Scientist: The target is a type III secretion protein from Pseudomonas. Its site is mostly helical, with leucines and alanines bordered by charged residues.

Target sequence: MNQQRIMPWIDLLPGVVTTDLQQRRDTIQELTRQAAEATHKAQLLTRQAEQLRERANLSACSLEGDAKGKFSAEAVEKAKSLAYPPR

Starting minibinder, 91 residues: SSYLERVRELGEDVLEIAKVVREETADSASPESKAAIEELISLLEQLIEASENGASVNEIKDILSEISQAADESDPFILMFAVAAMIEQIV

Here is the predicted structure of the unmutated complex.
């Protein structure tokens, strides 16, 4: 697959003057690639979190009821705080 | 206030839960569950260290994916719930 460079007119400029522009263009291009990668990973993580919630079969409102007697009150309260942070 | 500071705080909260759960299930957990819980704890420590060392967003997301996988393999559903909540707040 052939990937086109952004701002290709920079390659047509003469000499040492173009080196700074080429470096800035390459930096922008790399940051764009990293942003796209992060977006893709965020989408996958959102799906993974949904799957974990389904496996846990819990809501915050039922956490105390479903976990009572199975886990300490300390663990249950910490999990609630994580799920419903103040403000 | 930074993204990494929030990641560290959330990671420490989940790590605390995982350590308590490890102690509470030590007598009843299968060898497979124990291994997954130990892996989860190790990955949470790695997440915290990465956040303290200025890791990139992509590096953080890679560790979170491994954490999700370890939580899915653990037996205690409270760990699955806690990890899901952490991921939702970071992502």
């Amino acid at each position: 697959m052939n990937q086109q460079r952004i701002m290709p007119w920079i390659d047509l400029l003469p000499g040492v003057v173009t080196t700074d522009l080429q470096q800035r263009r390459d930096t922008i291009q790399e940051l764009t690639r990293q942003a796209a990668e992060a977006t893709h990973k965020a989408q996958l993580l959102t799906r993974q979190a949904e799957q974990l919630r389904e496996r846990a079969n819990l809501s915050a409102c039922s956490l105390e009821g479903d976990a009572k007697g199975k886990f300490s009150a300390e663990a249950v309260e910490k999990a609630k705080s994580l799920a419903y942070p103040p403000r | 206030s930074s993204y990494l500071e929030r990641v560290r705080e959330l990671g420490e909260d989940v790590l605390e839960i995982a350590k308590v759960v490890r102690e509470e299930t030590a007598d009843s957990a299968s060898p497979e569950s124990k291994a997954a819980i130990e892996e989860l704890i190790s990955l949470l420590e790695q997440l915290i260290e990465a956040s303290e060392n200025g890791a990139s967003v992509n590096e953080i997301k890679d560790i979170l994916s491994e954490i999700s996988q370890a939580a899915d393999e653990s037996d205690p559903f409270i760990l699955m719930f806690a990890v899901a909540a952490m991921i939702e707040q970071i992502v």

Colleague: The structures and the shifts in binding are all computed, and none has been checked by experiment. Each mutant builds on the running best, initially this starting binder.

Scientist: What does Glu24Asp/Leu64His/Phe81Tyr do to the binder?

Colleague: It is predicted to bind far worse and is dropped. Binder Leu64 originally rests on target Leu45, and binder Phe81 nestles among target residues including Leu58, Leu63 and Ala79. Adding polar groups to these greasy contacts may be costly, but the mutant has no reliable pose to confirm that.

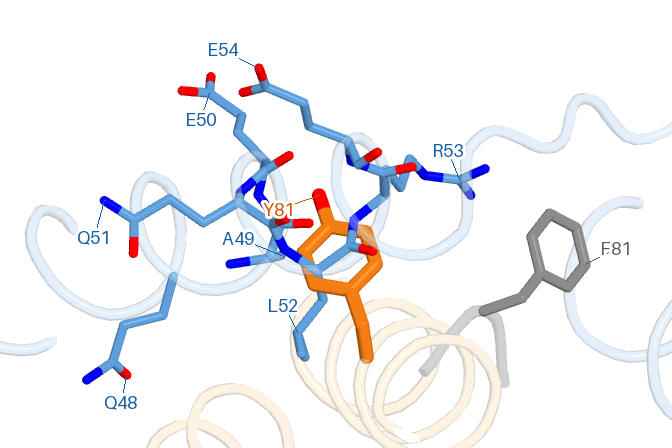
Phe81Tyr overlaid on the earlier pose near target Ala49, Leu52 and Arg53, with the old side chain gray, the new orange and the target residues blue. Throughout, dashed lines are the polar contacts of just the one model drawn; some don't hold up in repeat predictions, and the text doesn't count them.

Scientist: How about Glu16His/Asn58Leu?

Colleague: Predicted binding is much weaker. Glu16, on binder helix 1, forms a salt bridge with target Lys78, while Asn58, on helix 3, hydrogen-bonds to the target backbone at Gln34 and Ala38. Histidine lacks the negative charge and leucine the amide, so either loss could matter.

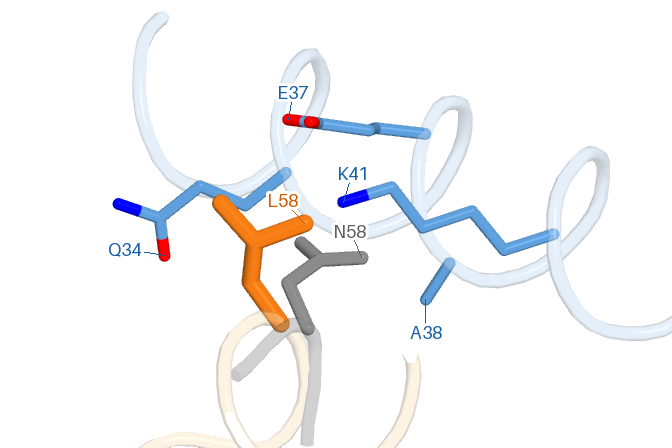
Asn58Leu overlaid on the earlier pose, with target Gln34, Glu37, Ala38 and Lys41.

Scientist: And Val14Ile/Glu16Asn/Ser65Asn?

Colleague: That is a far poorer predicted binder. Binder Val14 only grazes target Leu82, and binder Ser65 hydrogen-bonds to target Gln48. A neutral Asn16 cannot keep the salt bridge to target Lys78, and the longer Asn65 might misplace the hydrogen bond, though the effects cannot be separated.

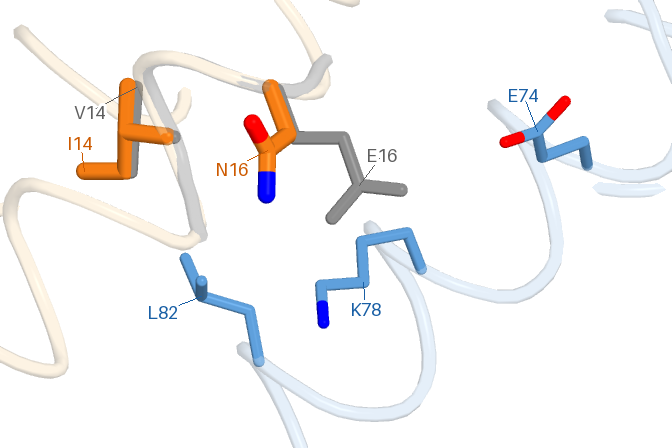
Glu16Asn and Val14Ile on the earlier pose, beside target Glu74, Lys78 and Leu82.

Scientist: What happens with Val21Tyr/Ser65Gln/Met86Val?

Colleague: It is computed to be highly unfavorable. Binder Val21 sits against Phe71 in a target loop, whereas Met86, on binder helix 4, has no lasting target contact. Tyrosine may crowd that loop, and glutamine may overshoot serine's partner, target Gln48.

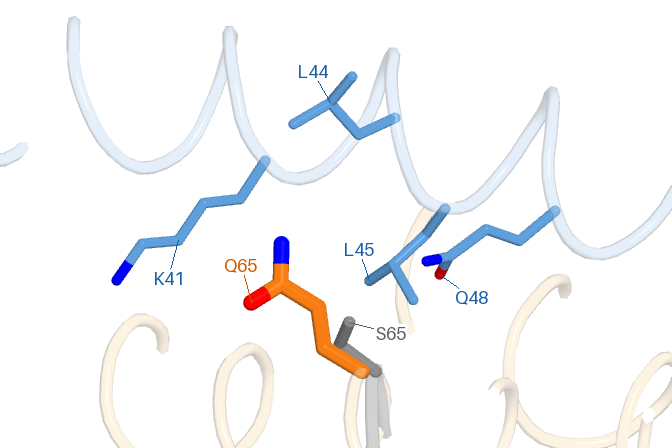
Ser65Gln superimposed on the earlier pose, near target Leu45 and Gln48.

Scientist: What about Met80Ile/Ala85Ile?

Colleague: The pair is predicted to impair binding severely. On binder helix 4, Met80 lies across target Leu52, Arg55 and Ala56, and Ala85 meets target Leu82 and Ala83. Isoleucine is still hydrophobic, but it branches near the backbone and may fit poorly where a flexible or tiny side chain sat.

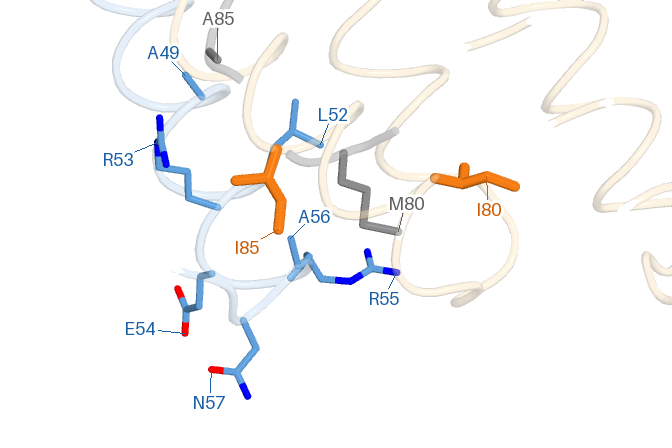
Ala85Ile and Met80Ile on the earlier pose, with target Leu52, Arg55 and Ala56.

Scientist: How does Lys61Arg/Ile78Gly fare?

Colleague: It is predicted to bind much worse. Binder Lys61 stretches along target Ala38, Lys41, Ala42 and Leu45, and binder Ile78 fills the space between target Phe71, Ala75, Val76 and Ala79. Glycine would empty that space and could loosen helix 4, although the arginine may contribute too.

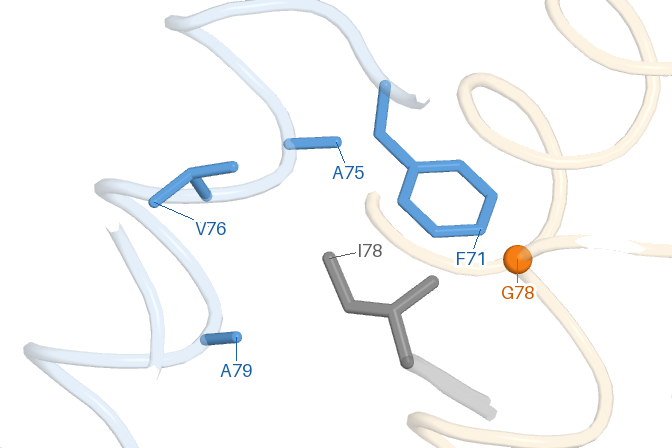
Ile78Gly placed on the earlier pose, among target Phe71, Ala75, Val76 and Ala79.

Scientist: And Glu16Arg/Val20Tyr/Lys61Tyr?

Colleague: Predicted binding is far weaker. Arginine puts a positive charge where binder Glu16 paired with target Lys78, inviting repulsion. Binder Val20 only brushes target Ser72, Glu74 and Ala75, but tyrosine may be too large there. Without a dependable pose, it is unclear whether Tyr61 keeps lysine's packing.

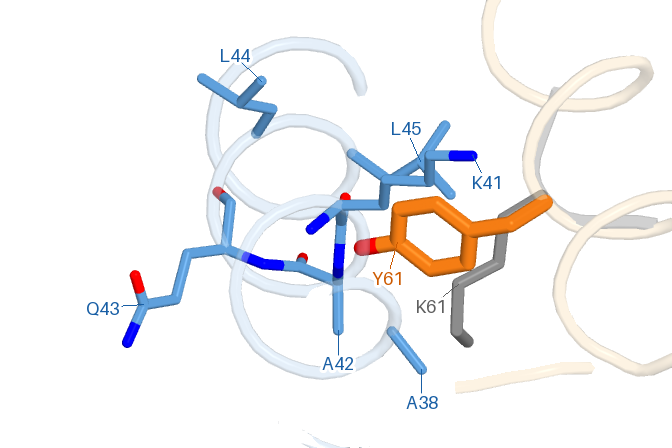
Lys61Tyr overlaid on the earlier pose, alongside target Ala38, Lys41, Ala42 and Leu45.

Scientist: What comes of Val14Lys/Ser65Ala/Ser68Leu?

Colleague: A much poorer predicted binder. Both binder serines face target Gln48, with Ser65 hydrogen-bonding and Ser68 lying against it, and nonpolar replacements offer that amide no hydroxyl. Lys14 may also bring charge into a sheltered part of the binder.

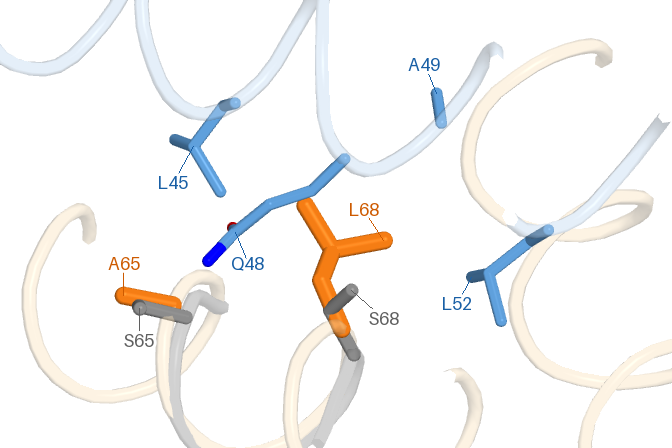
Ser68Leu and Ser65Ala on the earlier pose, facing target Leu45, Gln48 and Leu52.

Scientist: What does Ile78Leu/Ala82Leu do?

Colleague: It is computed to be very unfavorable, so the starting design remains the running best. Binder position 78 stays hydrophobic, like the patch it faced around target Phe71. Binder Ala82 makes only glancing contact with target Leu82, yet may lack room to grow. The old contacts alone don't settle the cause.

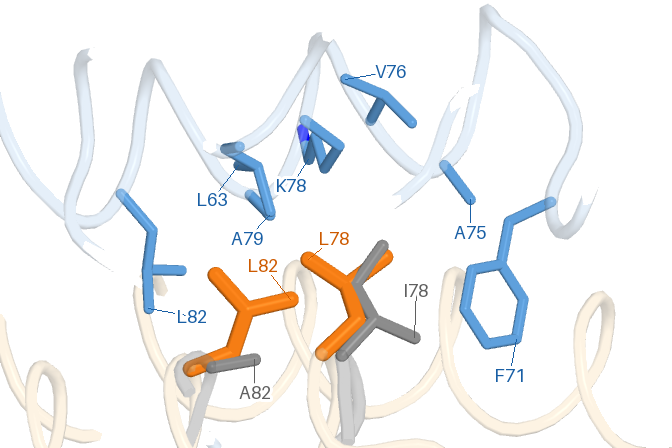
Ile78Leu and Ala82Leu on the earlier pose, near target Phe71, Ala79 and Leu82.

Scientist: How about Glu24Pro/Val91Ile?

Colleague: Predicted binding is essentially unchanged, and neither mutation is kept. Binder Glu24 hydrogen-bonds to target Ser72, whereas proline merely skims target Lys70. At the binder's tail, Ile91 keeps valine's contact with target Leu45 and trades Ala42 for Thr46. The changes may each be minor, or may offset one another.

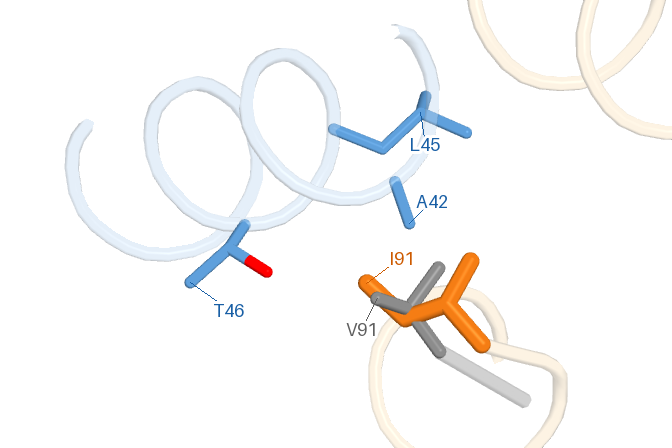
Val91Ile beside target Ala42, Leu45 and Thr46.

Scientist: And Val20Leu/Glu24Asp?

Colleague: This is a better predicted binder and becomes the running best. Binder Leu20 settles against target Glu74 and Ala75, which valine hardly reached. Binder Asp24 retains the hydrogen bonds to target Ser72, both backbone and side chain, and adds contact with Phe71. Closer packing along helix 1 plausibly helps, though neither mutation is isolated. Asp24 is evidently tolerable, which points to Leu64His or Phe81Tyr in the first mutant.

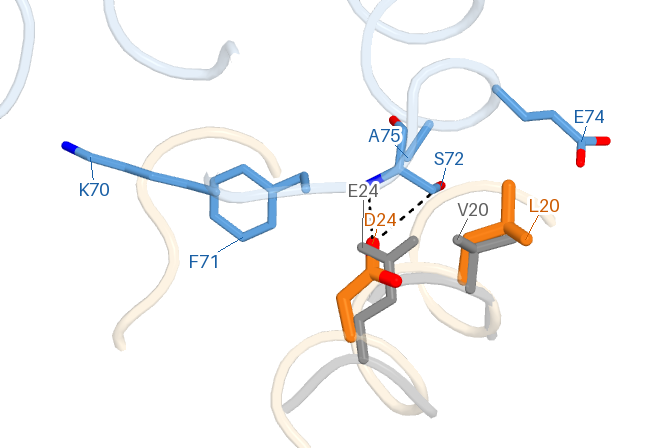
Glu24Asp and Val20Leu with target Phe71, Ser72, Glu74 and Ala75.

Scientist: From there, what does Ala71Phe/Ala82Asp do?

Colleague: It is predicted to impair binding greatly. Binder Ala71 already touches target Leu52, so a phenyl ring may not fit. Aspartate at binder position 82 could bury a charge near target Leu82. No trustworthy pose emerges to distinguish these possibilities.

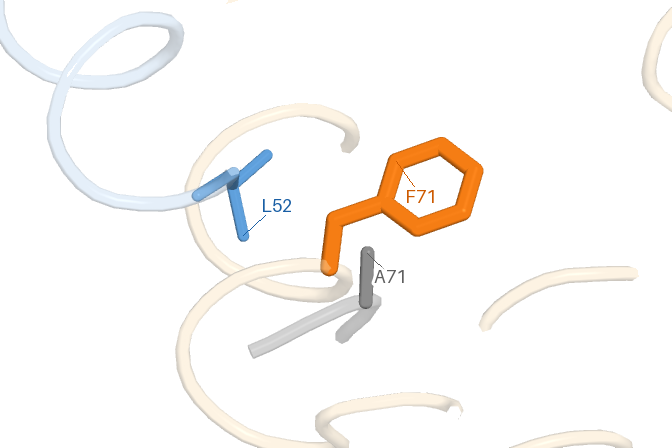
Ala71Phe superimposed on the earlier pose, next to target Leu52.

Scientist: What about Ile78Glu/Met80Tyr/Phe81Ile?

Colleague: That mutant is predicted to bind far worse. In the running best, binder Ile78 contacts target Leu63 and the nonpolar patch around Phe71, an unlikely home for a carboxylate. Tyr80 adds a rigid ring by target Leu52, and Ile81 removes the ring lying against target Ala56, Asn57 and Leu63. Any of these could disturb how helix 4 docks.

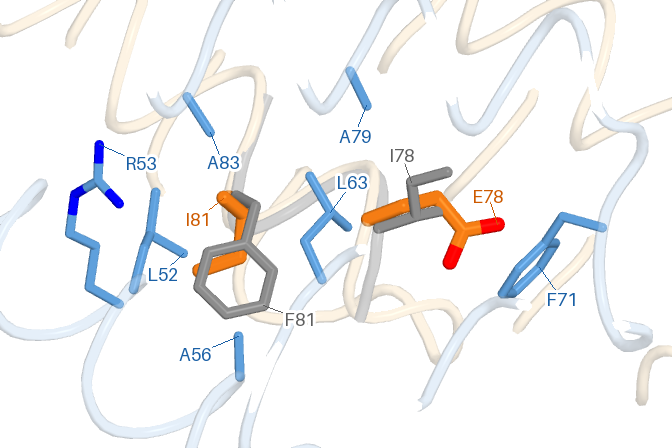
Ile78Glu and Phe81Ile on the earlier pose, among target Ala56, Leu63, Phe71 and Ala79.

Scientist: And Asp13Tyr/Glu16Gln/Ala71His?

Colleague: Predicted binding is much weaker. Binder Asp13 now only grazes target Leu82, but binder Glu16 still pairs with target Lys78, and glutamine removes that charge. His71 may also crowd target Leu52. Each mutant replacing Glu16 has fared badly, which suggests the salt bridge matters, though other mutations always came along.

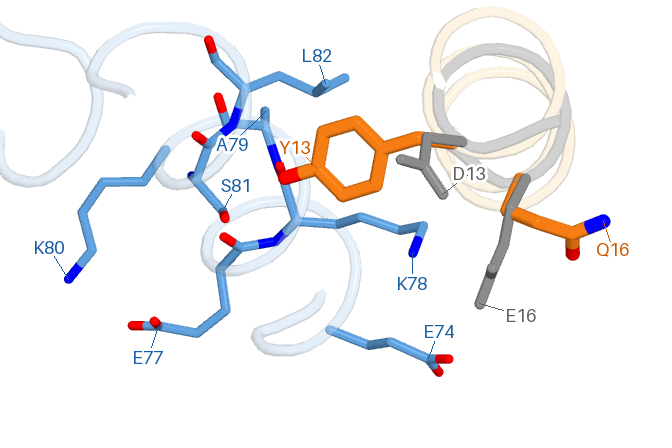
Asp13Tyr and Glu16Gln on the earlier pose, near target Glu74, Lys78 and Leu82.

Scientist: How does Ser65Arg/Ile78Asp/Glu88Asp fare?

Colleague: It is computed to be strongly unfavorable. Binder Asp78 would bring charge into the hydrophobic patch around target Phe71. Binder Glu88 lies against target Ala49 and forms a salt bridge with Arg53, which a shorter aspartate might not reach. Bulky Arg65 may also forfeit the hydrogen bond to target Gln48.

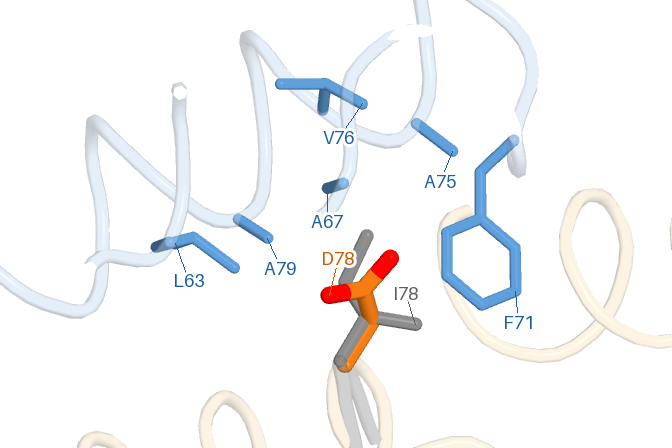
Ile78Asp placed on the earlier pose, with target Leu63, Phe71, Val76 and Ala79.

Scientist: What happens with Asp72Asn/Ile78Leu?

Colleague: It is predicted to improve binding, and both mutations carry forward. Binder Asn72 exchanges aspartate's salt bridge to target Arg55 for hydrogen bonding, partly through the backbone, while staying against Leu52. Binder Leu78 loses target Leu63 but keeps Phe71, Ala75, Val76 and Ala79. Meanwhile, binder Phe81 shifts from target Ala56 and Asn57 to Ala79 and Ala83, so helix 4 may seat better. Credit cannot be divided, but Ala82Leu now looks the likelier problem in Ile78Leu/Ala82Leu.

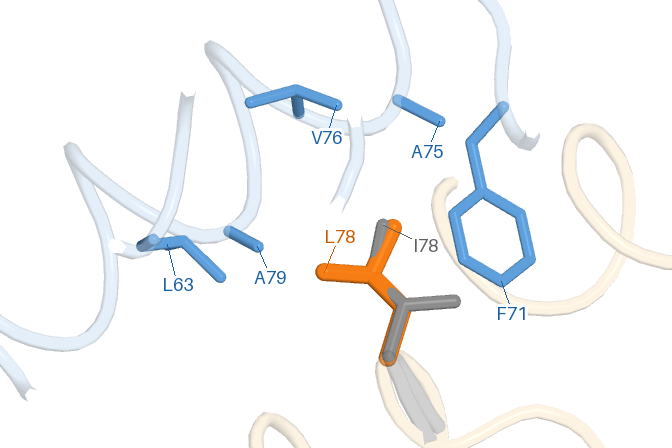
Ile78Leu with target Leu63, Phe71, Ala75, Val76 and Ala79.

Scientist: And Thr25Val/Lys61Tyr/Phe77Glu?

Colleague: Predicted binding is stronger, and all three are kept. Binder Glu77 gives up phenylalanine's contacts with target Asp66 and Ala67, retains Ala56, Leu58 and Phe71, and gains a salt bridge with Lys70. Binder Tyr61 covers the same target residues as lysine did, and Val25, like threonine, only brushes target Phe71.

Elsewhere, binder Asn58 gains a hydrogen bond to target Lys41, and binder Ser68 takes over from Ser65 in bonding to target Gln48. Binder Asn72 now leans on target Arg55, while binder Ala84 leaves target Leu52. The new charge pair is a plausible contributor, as is removing a positive charge near target Lys41, but neither is isolated.

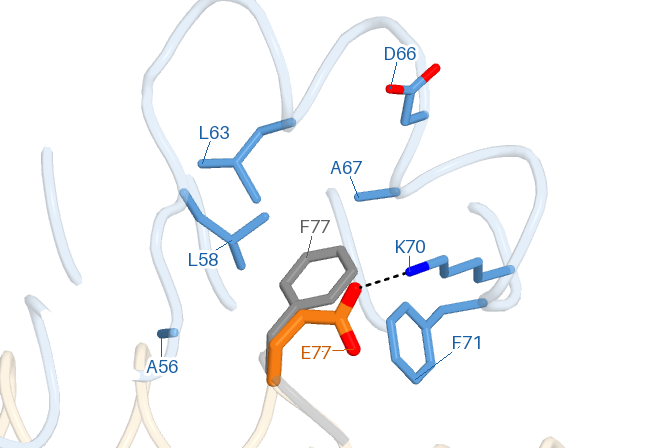
Phe77Glu with target Ala56, Leu58, Asp66, Lys70 and Phe71.

Scientist: Which design is best overall?

Colleague: The one carrying Val20Leu/Glu24Asp/Thr25Val/Lys61Tyr/Asp72Asn/Phe77Glu/Ile78Leu. It is a far better predicted binder than the start, with a confidently modelled interface.

Its sequence: SSYLERVRELGEDVLEIAKLVREDVADSASPESKAAIEELISLLEQLIEASENGASVNEIYDILSEISQAANESDPELLMFAVAAMIEQIV

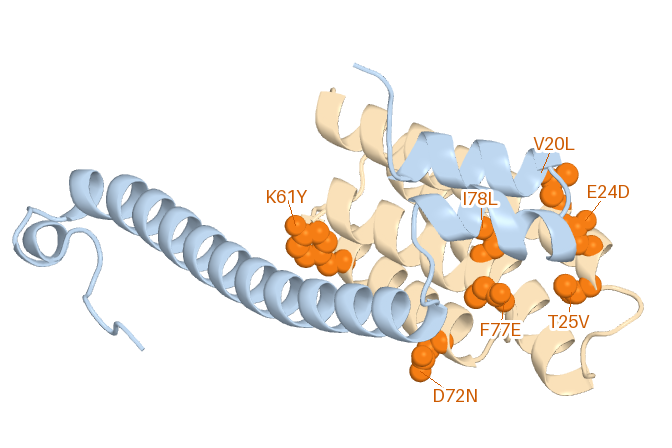
The whole final complex, with the target pale blue, the binder pale orange and side chains that differ from the start as orange spheres.

Scientist: So what does this target want from a binder?

Colleague: The predictions favor a close-fitting hydrophobic center on binder helix 4. Leu78 sits by target Phe71 and Val76, Phe81 by target Leu58 and Leu63, and Met80 by target Leu52. Binder Tyr61, Leu64 and Ile87 cover target Leu45, while binder Leu20 reaches target Ala75.

Around that center, they favor matched polar partners: glutamates at binder positions 16, 77 and 88 for target Lys78, Lys70 and Arg53, respectively. Binder Asp24 hydrogen-bonds to target Ser72, binder Asn72 to target Arg55, and a binder serine to target Gln48.

They disfavor glycine or an acid at binder position 78, larger residues in place of binder alanines 71, 82 and 85, and replacement of binder Glu16 or Ser65. Because the mutations always came in groups, these preferences are inferences. Glu24Asp, Lys61Tyr and Ile78Leu each appear in a much poorer predicted binder as well as in the best, so one unfavorable combination does not rule out its members.